The binder covers one face of the target's β-sheet, along with adjoining loops and the edge of a helix, a surface that mixes hydrophobic side chains with glutamines and positive charges. The target is a ThiS family protein from Moorella thermoacetica.

Target sequence: MTTIKVQYFGVPRLLTGKARDVFSFPGDGVTLEAILARIGEAYGPQVLRECRRYLIVAHDPHTGRQHRVSPGAEGCLLSNGWTLQFITPITGG

Starting minibinder, 86 residues: NKEREYLISEIKKHLKIIDSGDTSEEVLNKVYQAVHNFYDSEEEISPDIDKMHERLSAAHYYLSQGARGYLEIYKNTLKKILKKLQ

Predicted complex (target, then binder):
Amino acid sequence: MTTIKVQYFGVPRLLTGKARDVFSFPGDGVTLEAILARIGEAYGPQVLRECRRYLIVAHDPHTGRQHRVSPGAEGCLLSNGWTLQFITPITGG
Amino acid sequence: NKEREYLISEIKKHLKIIDSGDTSEEVLNKVYQAVHNFYDSEEEISPDIDKMHERLSAAHYYLSQGARGYLEIYKNTLKKILKKLQ
């Protein structure tokens, strides 16, 4: 069982009405595409399209490290307890 | 509350370390984890904290990729978070 936390910012946060979600998946590890499919099921294709436009990062709570994850990338698995973040690029900063 | 006070303490501690010149991955990851945990623990997120967490998260990622120019954004965002918590 792999439980993934999700953090929404920007337009995805407005469209979902939530800052955060939690999804659970069978097995040890989960792909970005499986998580995105759950988001699309929960909120529809418009939310999914917006999420795909963002910088997508997976945060490992054991190390504090962030790893970029790309849609369609094979072999990238998120581990139990990781957080998927949909981050807008820094603007005007 | 205990989560807020812990985060205040961690930000102050790590800003001193960063200002002394230690900007190692270990230092940045620890303070980032503290902010992340606070954001994750809050039942309702104020809009200001939400924006600052997003900005910190982006800067943290780019710093991890070697973009050292994001260090000032990282430090200033931590200071803004600290100001809002106090």

Nothing here is measured: all structures and outcomes are computed predictions. Each variant mutates the parent, meaning the best binder so far, and replaces it only by improving on it.

Q: Is the variant with serine 41 to alanine and alanine 58 to glutamate a stronger binder than the parent?

A: No, it is predicted to be equivalent. In helix 3, Glu58 keeps alanine's contact with target Ile90 and adds Ile87. Position 41, in helix 2, still only grazes target Arg20, while binder Glu43 and Ile45 let go of that arginine, perhaps offsetting the gain.

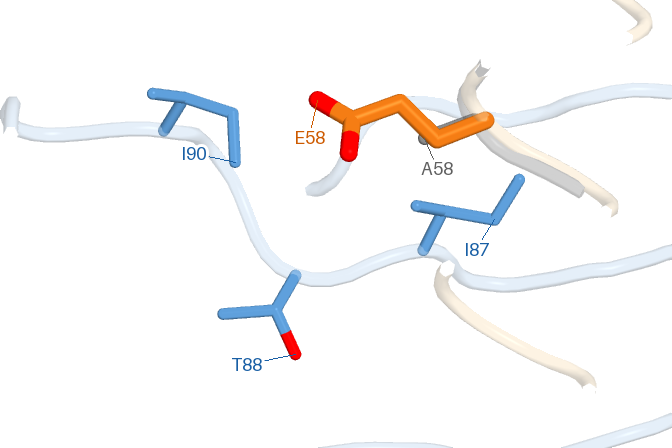
Alanine 58 to glutamate, with the old side chain gray, the new one orange, and target Ile87, Thr88 and Ile90 blue. Here and below, any dashes link polar atoms that lie close in one sampled model; the description keeps to bonds found in a majority of the models.

Q: With alanine 59 to phenylalanine and tyrosine 62 to isoleucine, does the variant bind more tightly than the parent?

A: No, less tightly in the prediction. Both new helix 3 side chains settle against target Ile90, but Tyr62's contact with target Leu55 disappears, and binder His53 loses target Gln7 and Phe9.

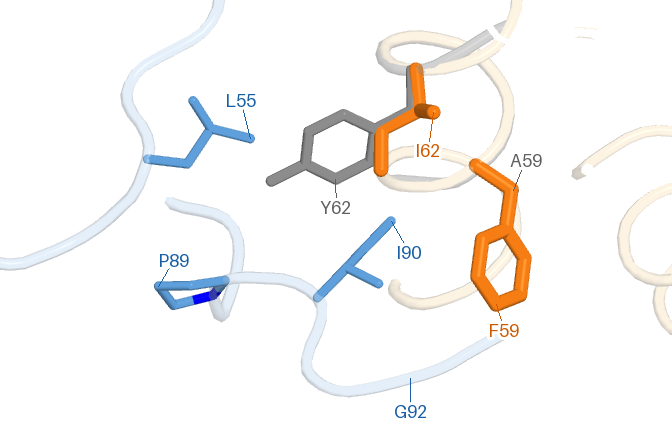
Alanine 59 to phenylalanine and tyrosine 62 to isoleucine, near target Leu55 and Ile90.

Q: Would serine 41 to tryptophan make the complex more or less stable?

A: Less stable, as modelled. Like serine, the large ring only brushes target Arg20. The cost may be indirect, since binder Tyr39 stops resting on target Gln7 and Arg20.

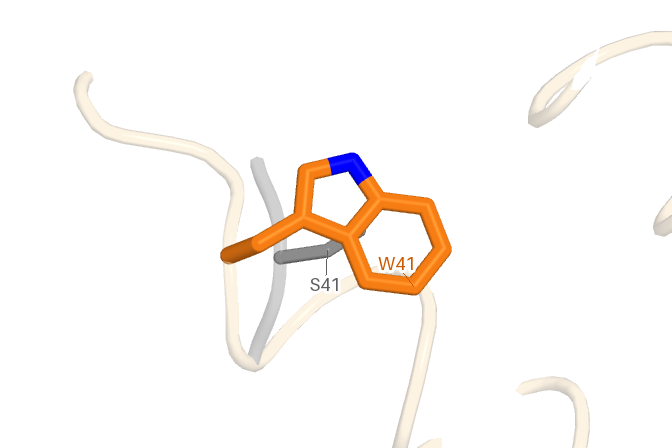
Serine 41 to tryptophan, with no target residue close enough to draw.

Q: Is binding impaired by serine 41 to glutamate with alanine 58 to tyrosine?

A: Yes, predicted binding is impaired. Glu41 makes no lasting contact, Tyr58 trades target Ile90 for Ile87, and binder His60 loses its packing against target Gln66. Either mutation could be responsible.

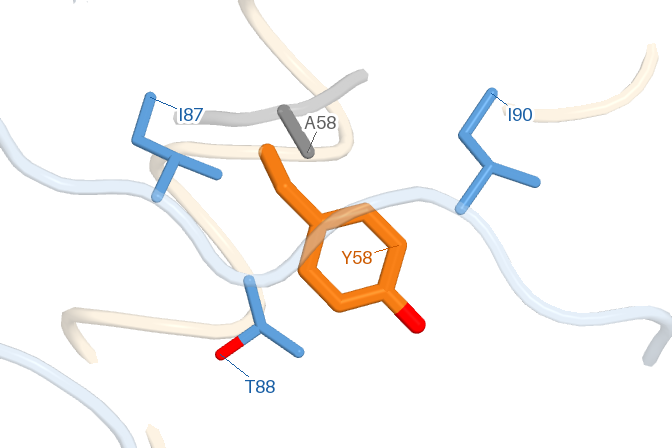
Alanine 58 to tyrosine, beside target Ile87, Thr88 and Ile90.

Q: True or false: the isoleucine 45 to aspartate variant would outperform the parent.

A: False, it is expected to underperform. This loop position exchanges packing against target Arg20 for a salt bridge to Arg13. Binder Tyr39 and Glu43 also lose contacts with target Arg20, which the new charge pair apparently cannot repay.

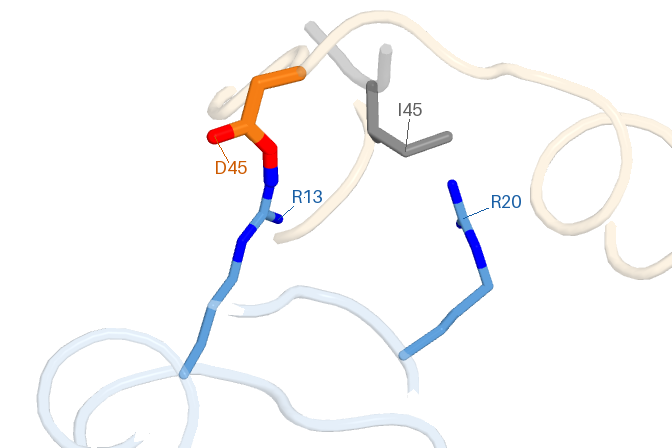
Isoleucine 45 to aspartate, with target Arg13 and Arg20.

Q: Do histidine 36 to leucine and aspartate 40 to tyrosine make a stronger binder?

A: No, a far weaker one by prediction. In helix 2, Leu36 keeps target His59 but loses Thr83. Tyr40 spreads over target Lys5, Gln7, Arg20 and Thr83, yet gives up aspartate's salt bridge to Lys5. That charge pair may matter, though neither mutation is tested alone.

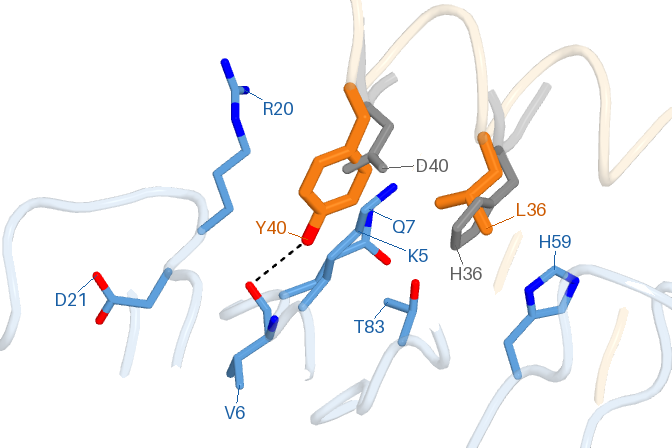
Histidine 36 to leucine and aspartate 40 to tyrosine, among target Lys5, Arg20, His59 and Thr83.

Q: Does the variant with serine 41 to aspartate and glutamate 54 to valine bind more tightly?

A: No, it is computed to bind less tightly. In helix 3, Val54 touches target Phe9 and Ile87, but its nonpolar side chain cannot replace glutamate's hydrogen bonds to target Thr88. Asp41 stays at the fringe of the interface.

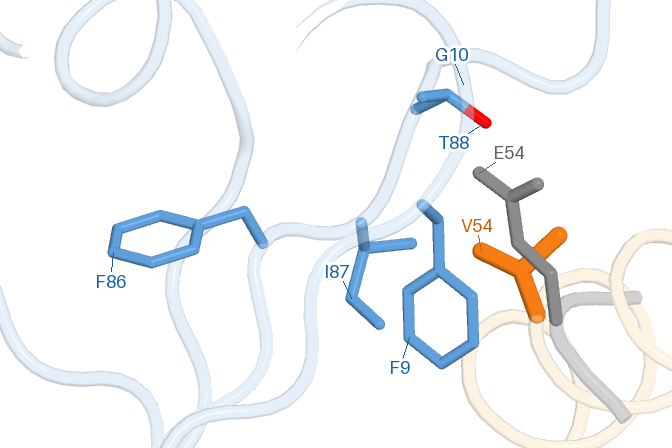
Glutamate 54 to valine, near target Phe9, Ile87 and Thr88.

Q: With isoleucine 45 to tyrosine and serine 64 to threonine, would the complex be more or less stable?

A: Less stable, by prediction. Tyr45 leans on target Arg13 instead of Arg20, and Thr64 loses serine's faint touch on target Gln66. Binder Tyr32 also drops its hydrogen bond to that glutamine.

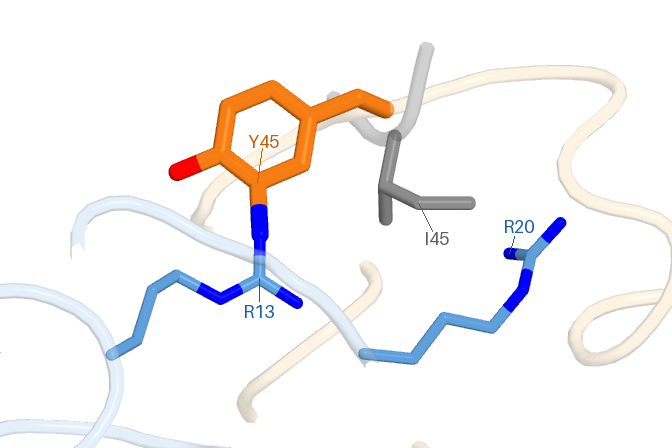
Isoleucine 45 to tyrosine, with target Arg13 and Arg20.

Q: Is binding impaired by isoleucine 45 to glutamate?

A: Yes, modelled binding is impaired. Glu45 forms salt bridges with target Arg13 and Arg20, but binder Tyr39 and Asp40 each lose a contact with the latter. Isoleucine's nonpolar packing may support this region better than added charge does.

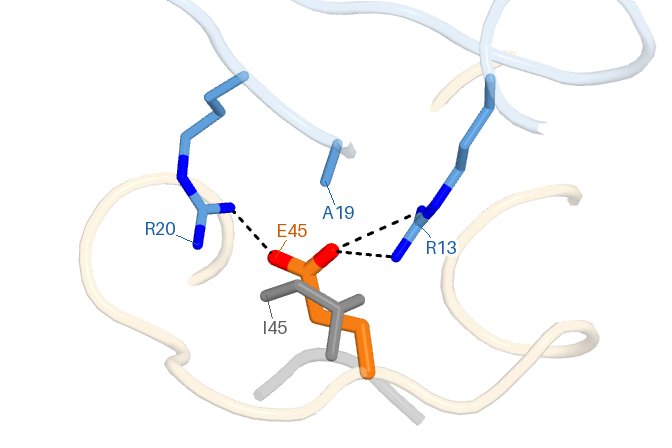
Isoleucine 45 to glutamate, near target Arg13, Ala19 and Arg20.

Q: True or false: the variant with glutamate 42 to aspartate and alanine 59 to lysine would outperform the parent.

A: False, it is predicted to fall far short. In the parent, loop residue Glu42 has a backbone hydrogen bond with target Arg20, and Ala59 skims target Ile90. The variant cannot be placed reliably on the target, so contacts cannot explain the drop.

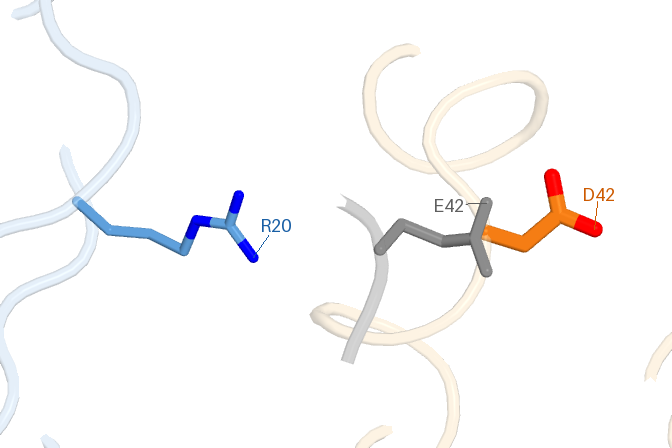
Glutamate 42 to aspartate, overlaid on the parent's pose beside target Arg20.

Q: Is the variant with glutamine 33 to asparagine and histidine 36 to phenylalanine a stronger binder?

A: Yes, it is predicted to be stronger. In helix 2, Asn33 keeps the hydrogen bond to target His59, adds one to the backbone of Pro61 and touches Gly64. Phe36 retains target His59 and Thr83 and reaches Gln7. Either may improve the fit, and both mutations are carried forward.

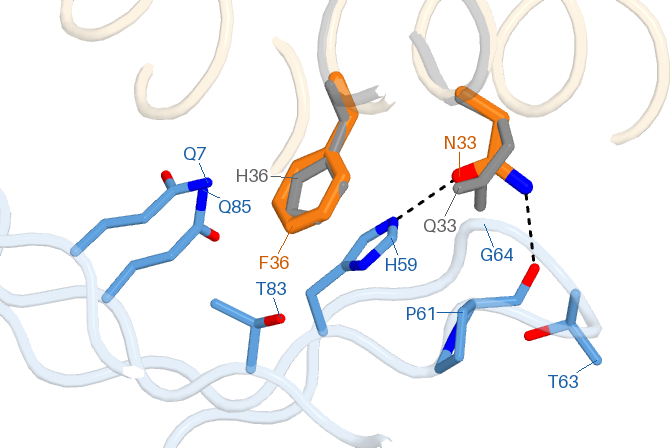
Glutamine 33 to asparagine and histidine 36 to phenylalanine, with target Gln7, His59, Pro61 and Thr83.

Q: Does the tyrosine 70 to serine variant bind more tightly than the new parent?

A: No, about as tightly in the model. Tyr70, in helix 4, only grazes target Ile90 in this parent, so serine's lack of contact probably costs little.

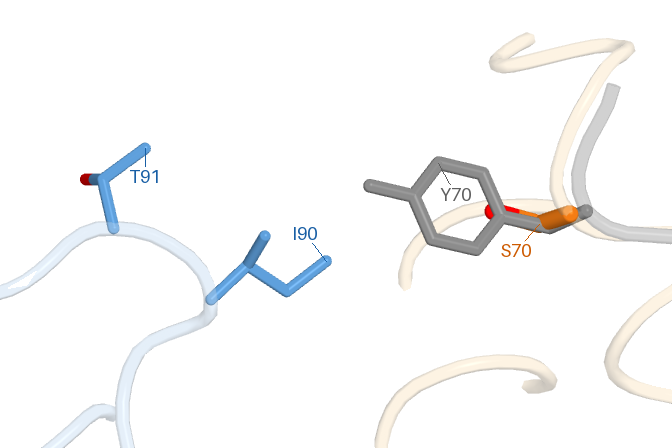
Tyrosine 70 to serine, near target Ile90 and Thr91.

Q: Would tyrosine 32 to valine with histidine 53 to glutamate make the complex more or less stable?

A: Far less stable, as computed. The parent's Tyr32 lies against target His59 and hydrogen-bonds to Gln66 and Gln85, while its His53 engages target Gln7 and Phe9. The variant's placement is too uncertain to show which loss matters.

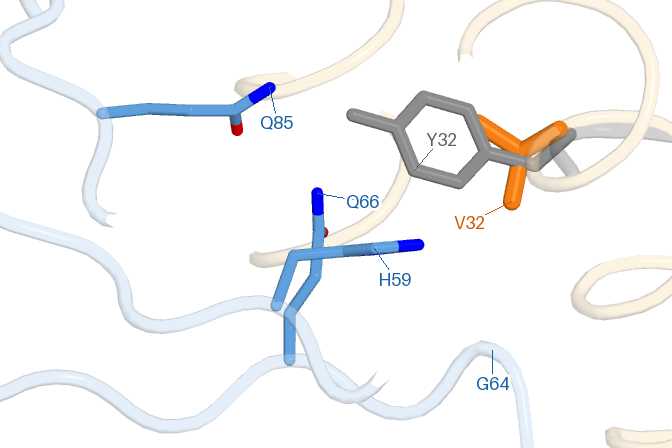
Tyrosine 32 to valine, with target His59, Gln66 and Gln85.

Q: Is binding impaired by asparagine 29 to aspartate with phenylalanine 36 to glutamate?

A: No, predicted binding is preserved. In helix 2, Asp29 keeps target Gly64 and adds a salt bridge to Arg65. Glu36 loses target Thr83 but holds His59 and hydrogen-bonds to Gln7. Gains and losses may cancel, and the parent stays.

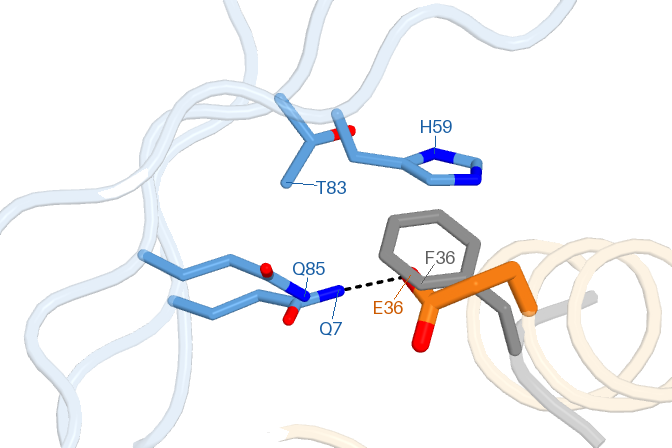
Phenylalanine 36 to glutamate, near target Gln7, His59 and Thr83.

Q: True or false: the tyrosine 39 to glutamate variant would outperform the parent.

A: False, it is expected to underperform. This helix 2 position keeps its backbone hydrogen bond with target Arg20 but no longer covers Gln7, suggesting that the ring's packing counts.

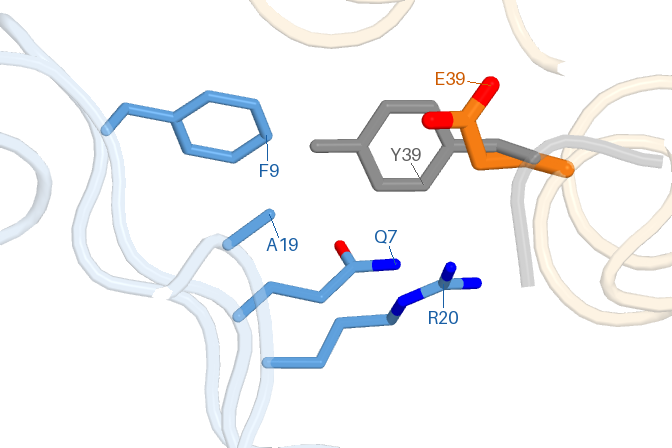
Tyrosine 39 to glutamate, with target Gln7, Phe9 and Arg20.

Q: Is the histidine 53 to phenylalanine variant a stronger binder than the parent?

A: Yes, stronger in the prediction. In helix 3, Phe53 gives up histidine's hydrogen bond to target Gln7 and stays against Phe9. A nonpolar ring plausibly suits that aromatic neighbour better. The mutation joins the parent.

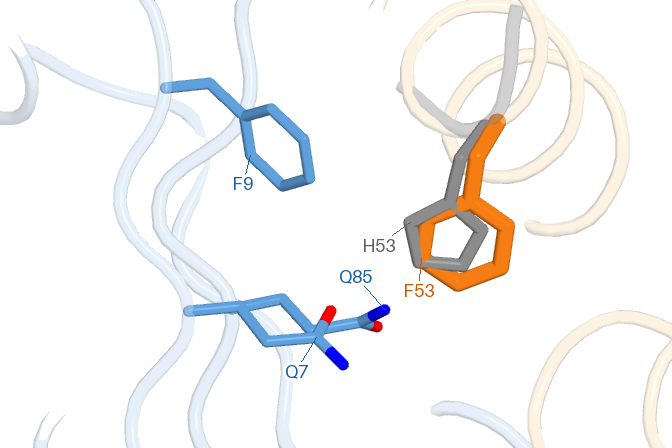
Histidine 53 to phenylalanine, beside target Gln7, Phe9 and Gln85.

Q: Does the tyrosine 39 to tryptophan variant bind more tightly?

A: No, less tightly as modelled. Trp39 keeps tyrosine's contacts and adds packing against target Ala19 and Arg20, so the contacts do not explain the decline.

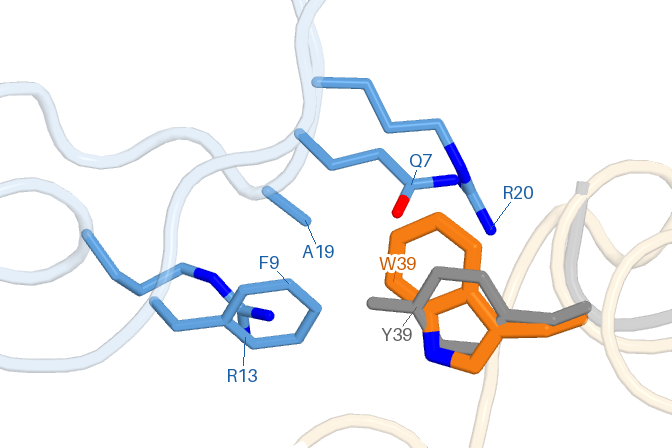
Tyrosine 39 to tryptophan, among target Gln7, Phe9, Ala19 and Arg20.

Q: Would proline 47 to aspartate make the complex more or less stable?

A: About equally stable, by prediction. Neither residue, early in helix 3, makes lasting contact with the target.

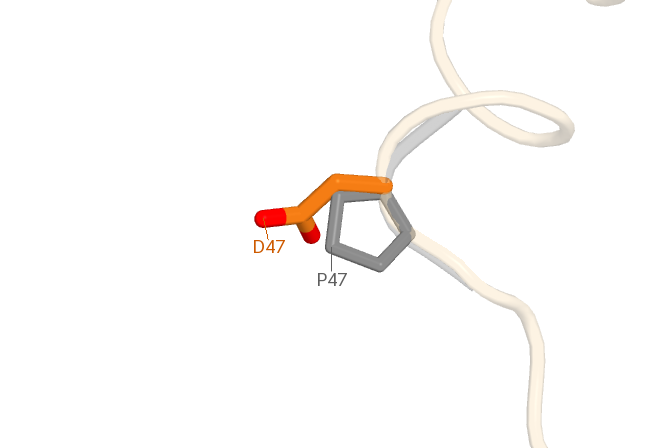
Proline 47 to aspartate, with no target residue near enough to show.

Q: Is binding impaired by aspartate 50 to glutamate with alanine 58 to asparagine?

A: Not at all; predicted binding is enhanced. In helix 3, Glu50 keeps the salt bridge to target Arg13 and, probably through its extra length, also lies against Phe9 and Arg13. Asn58 shifts from target Ile90 to Ile87. Their contributions cannot be separated, and both are kept.

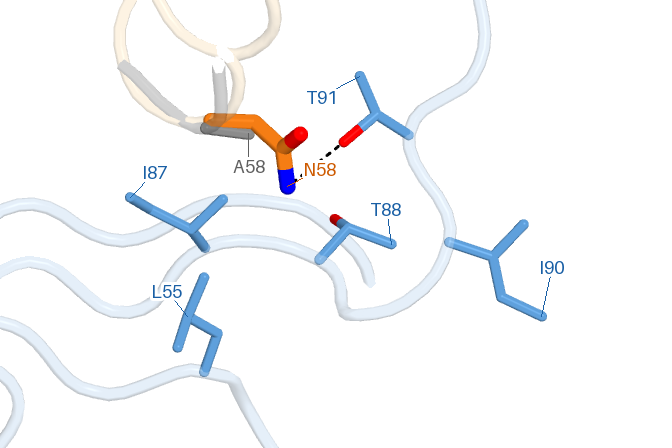
Alanine 58 to asparagine, near target Ile87, Thr88 and Ile90.

The best design carries Asn33, Phe36, Glu50, Phe53 and Asn58. Its interface is confidently modelled, and it is predicted to bind far better than the start.

Final sequence: NKEREYLISEIKKHLKIIDSGDTSEEVLNKVYNAVFNFYDSEEEISPDIEKMFERLSNAHYYLSQGARGYLEIYKNTLKKILKKLQ

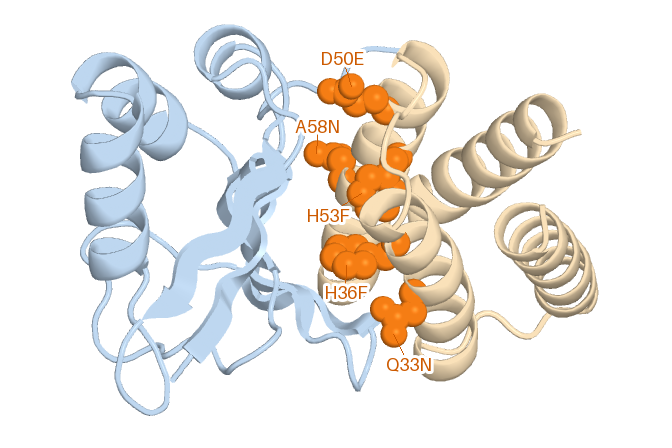
The final complex, with the target pale blue, the binder pale orange and the mutated side chains as orange spheres.

The predictions favor an interface carried by binder helices 2 and 3. Aromatic side chains cover the target: Tyr32 and Phe36 at target His59, Tyr39 and Phe53 at target Phe9, and Tyr61 and Tyr62 at target Leu55. Position 36 also tolerates glutamate when paired with binder Asp29. Acids at binder positions 25, 40 and 50 meet target Arg65, Lys5 and Arg13, respectively, while binder Asn33 and Glu54 supply hydrogen bonds and Asn58 rests on target Ile87.

The predictions also favor keeping binder Ser41, Ile45 and Tyr39, avoiding tryptophan at 41, acids at 45, and glutamate or tryptophan at 39. The largest predicted losses come from paired mutations at 36 and 40, 42 and 59, and 32 and 53, so these positions are best changed singly. Extra contacts or salt bridges alone do not ensure better predicted binding.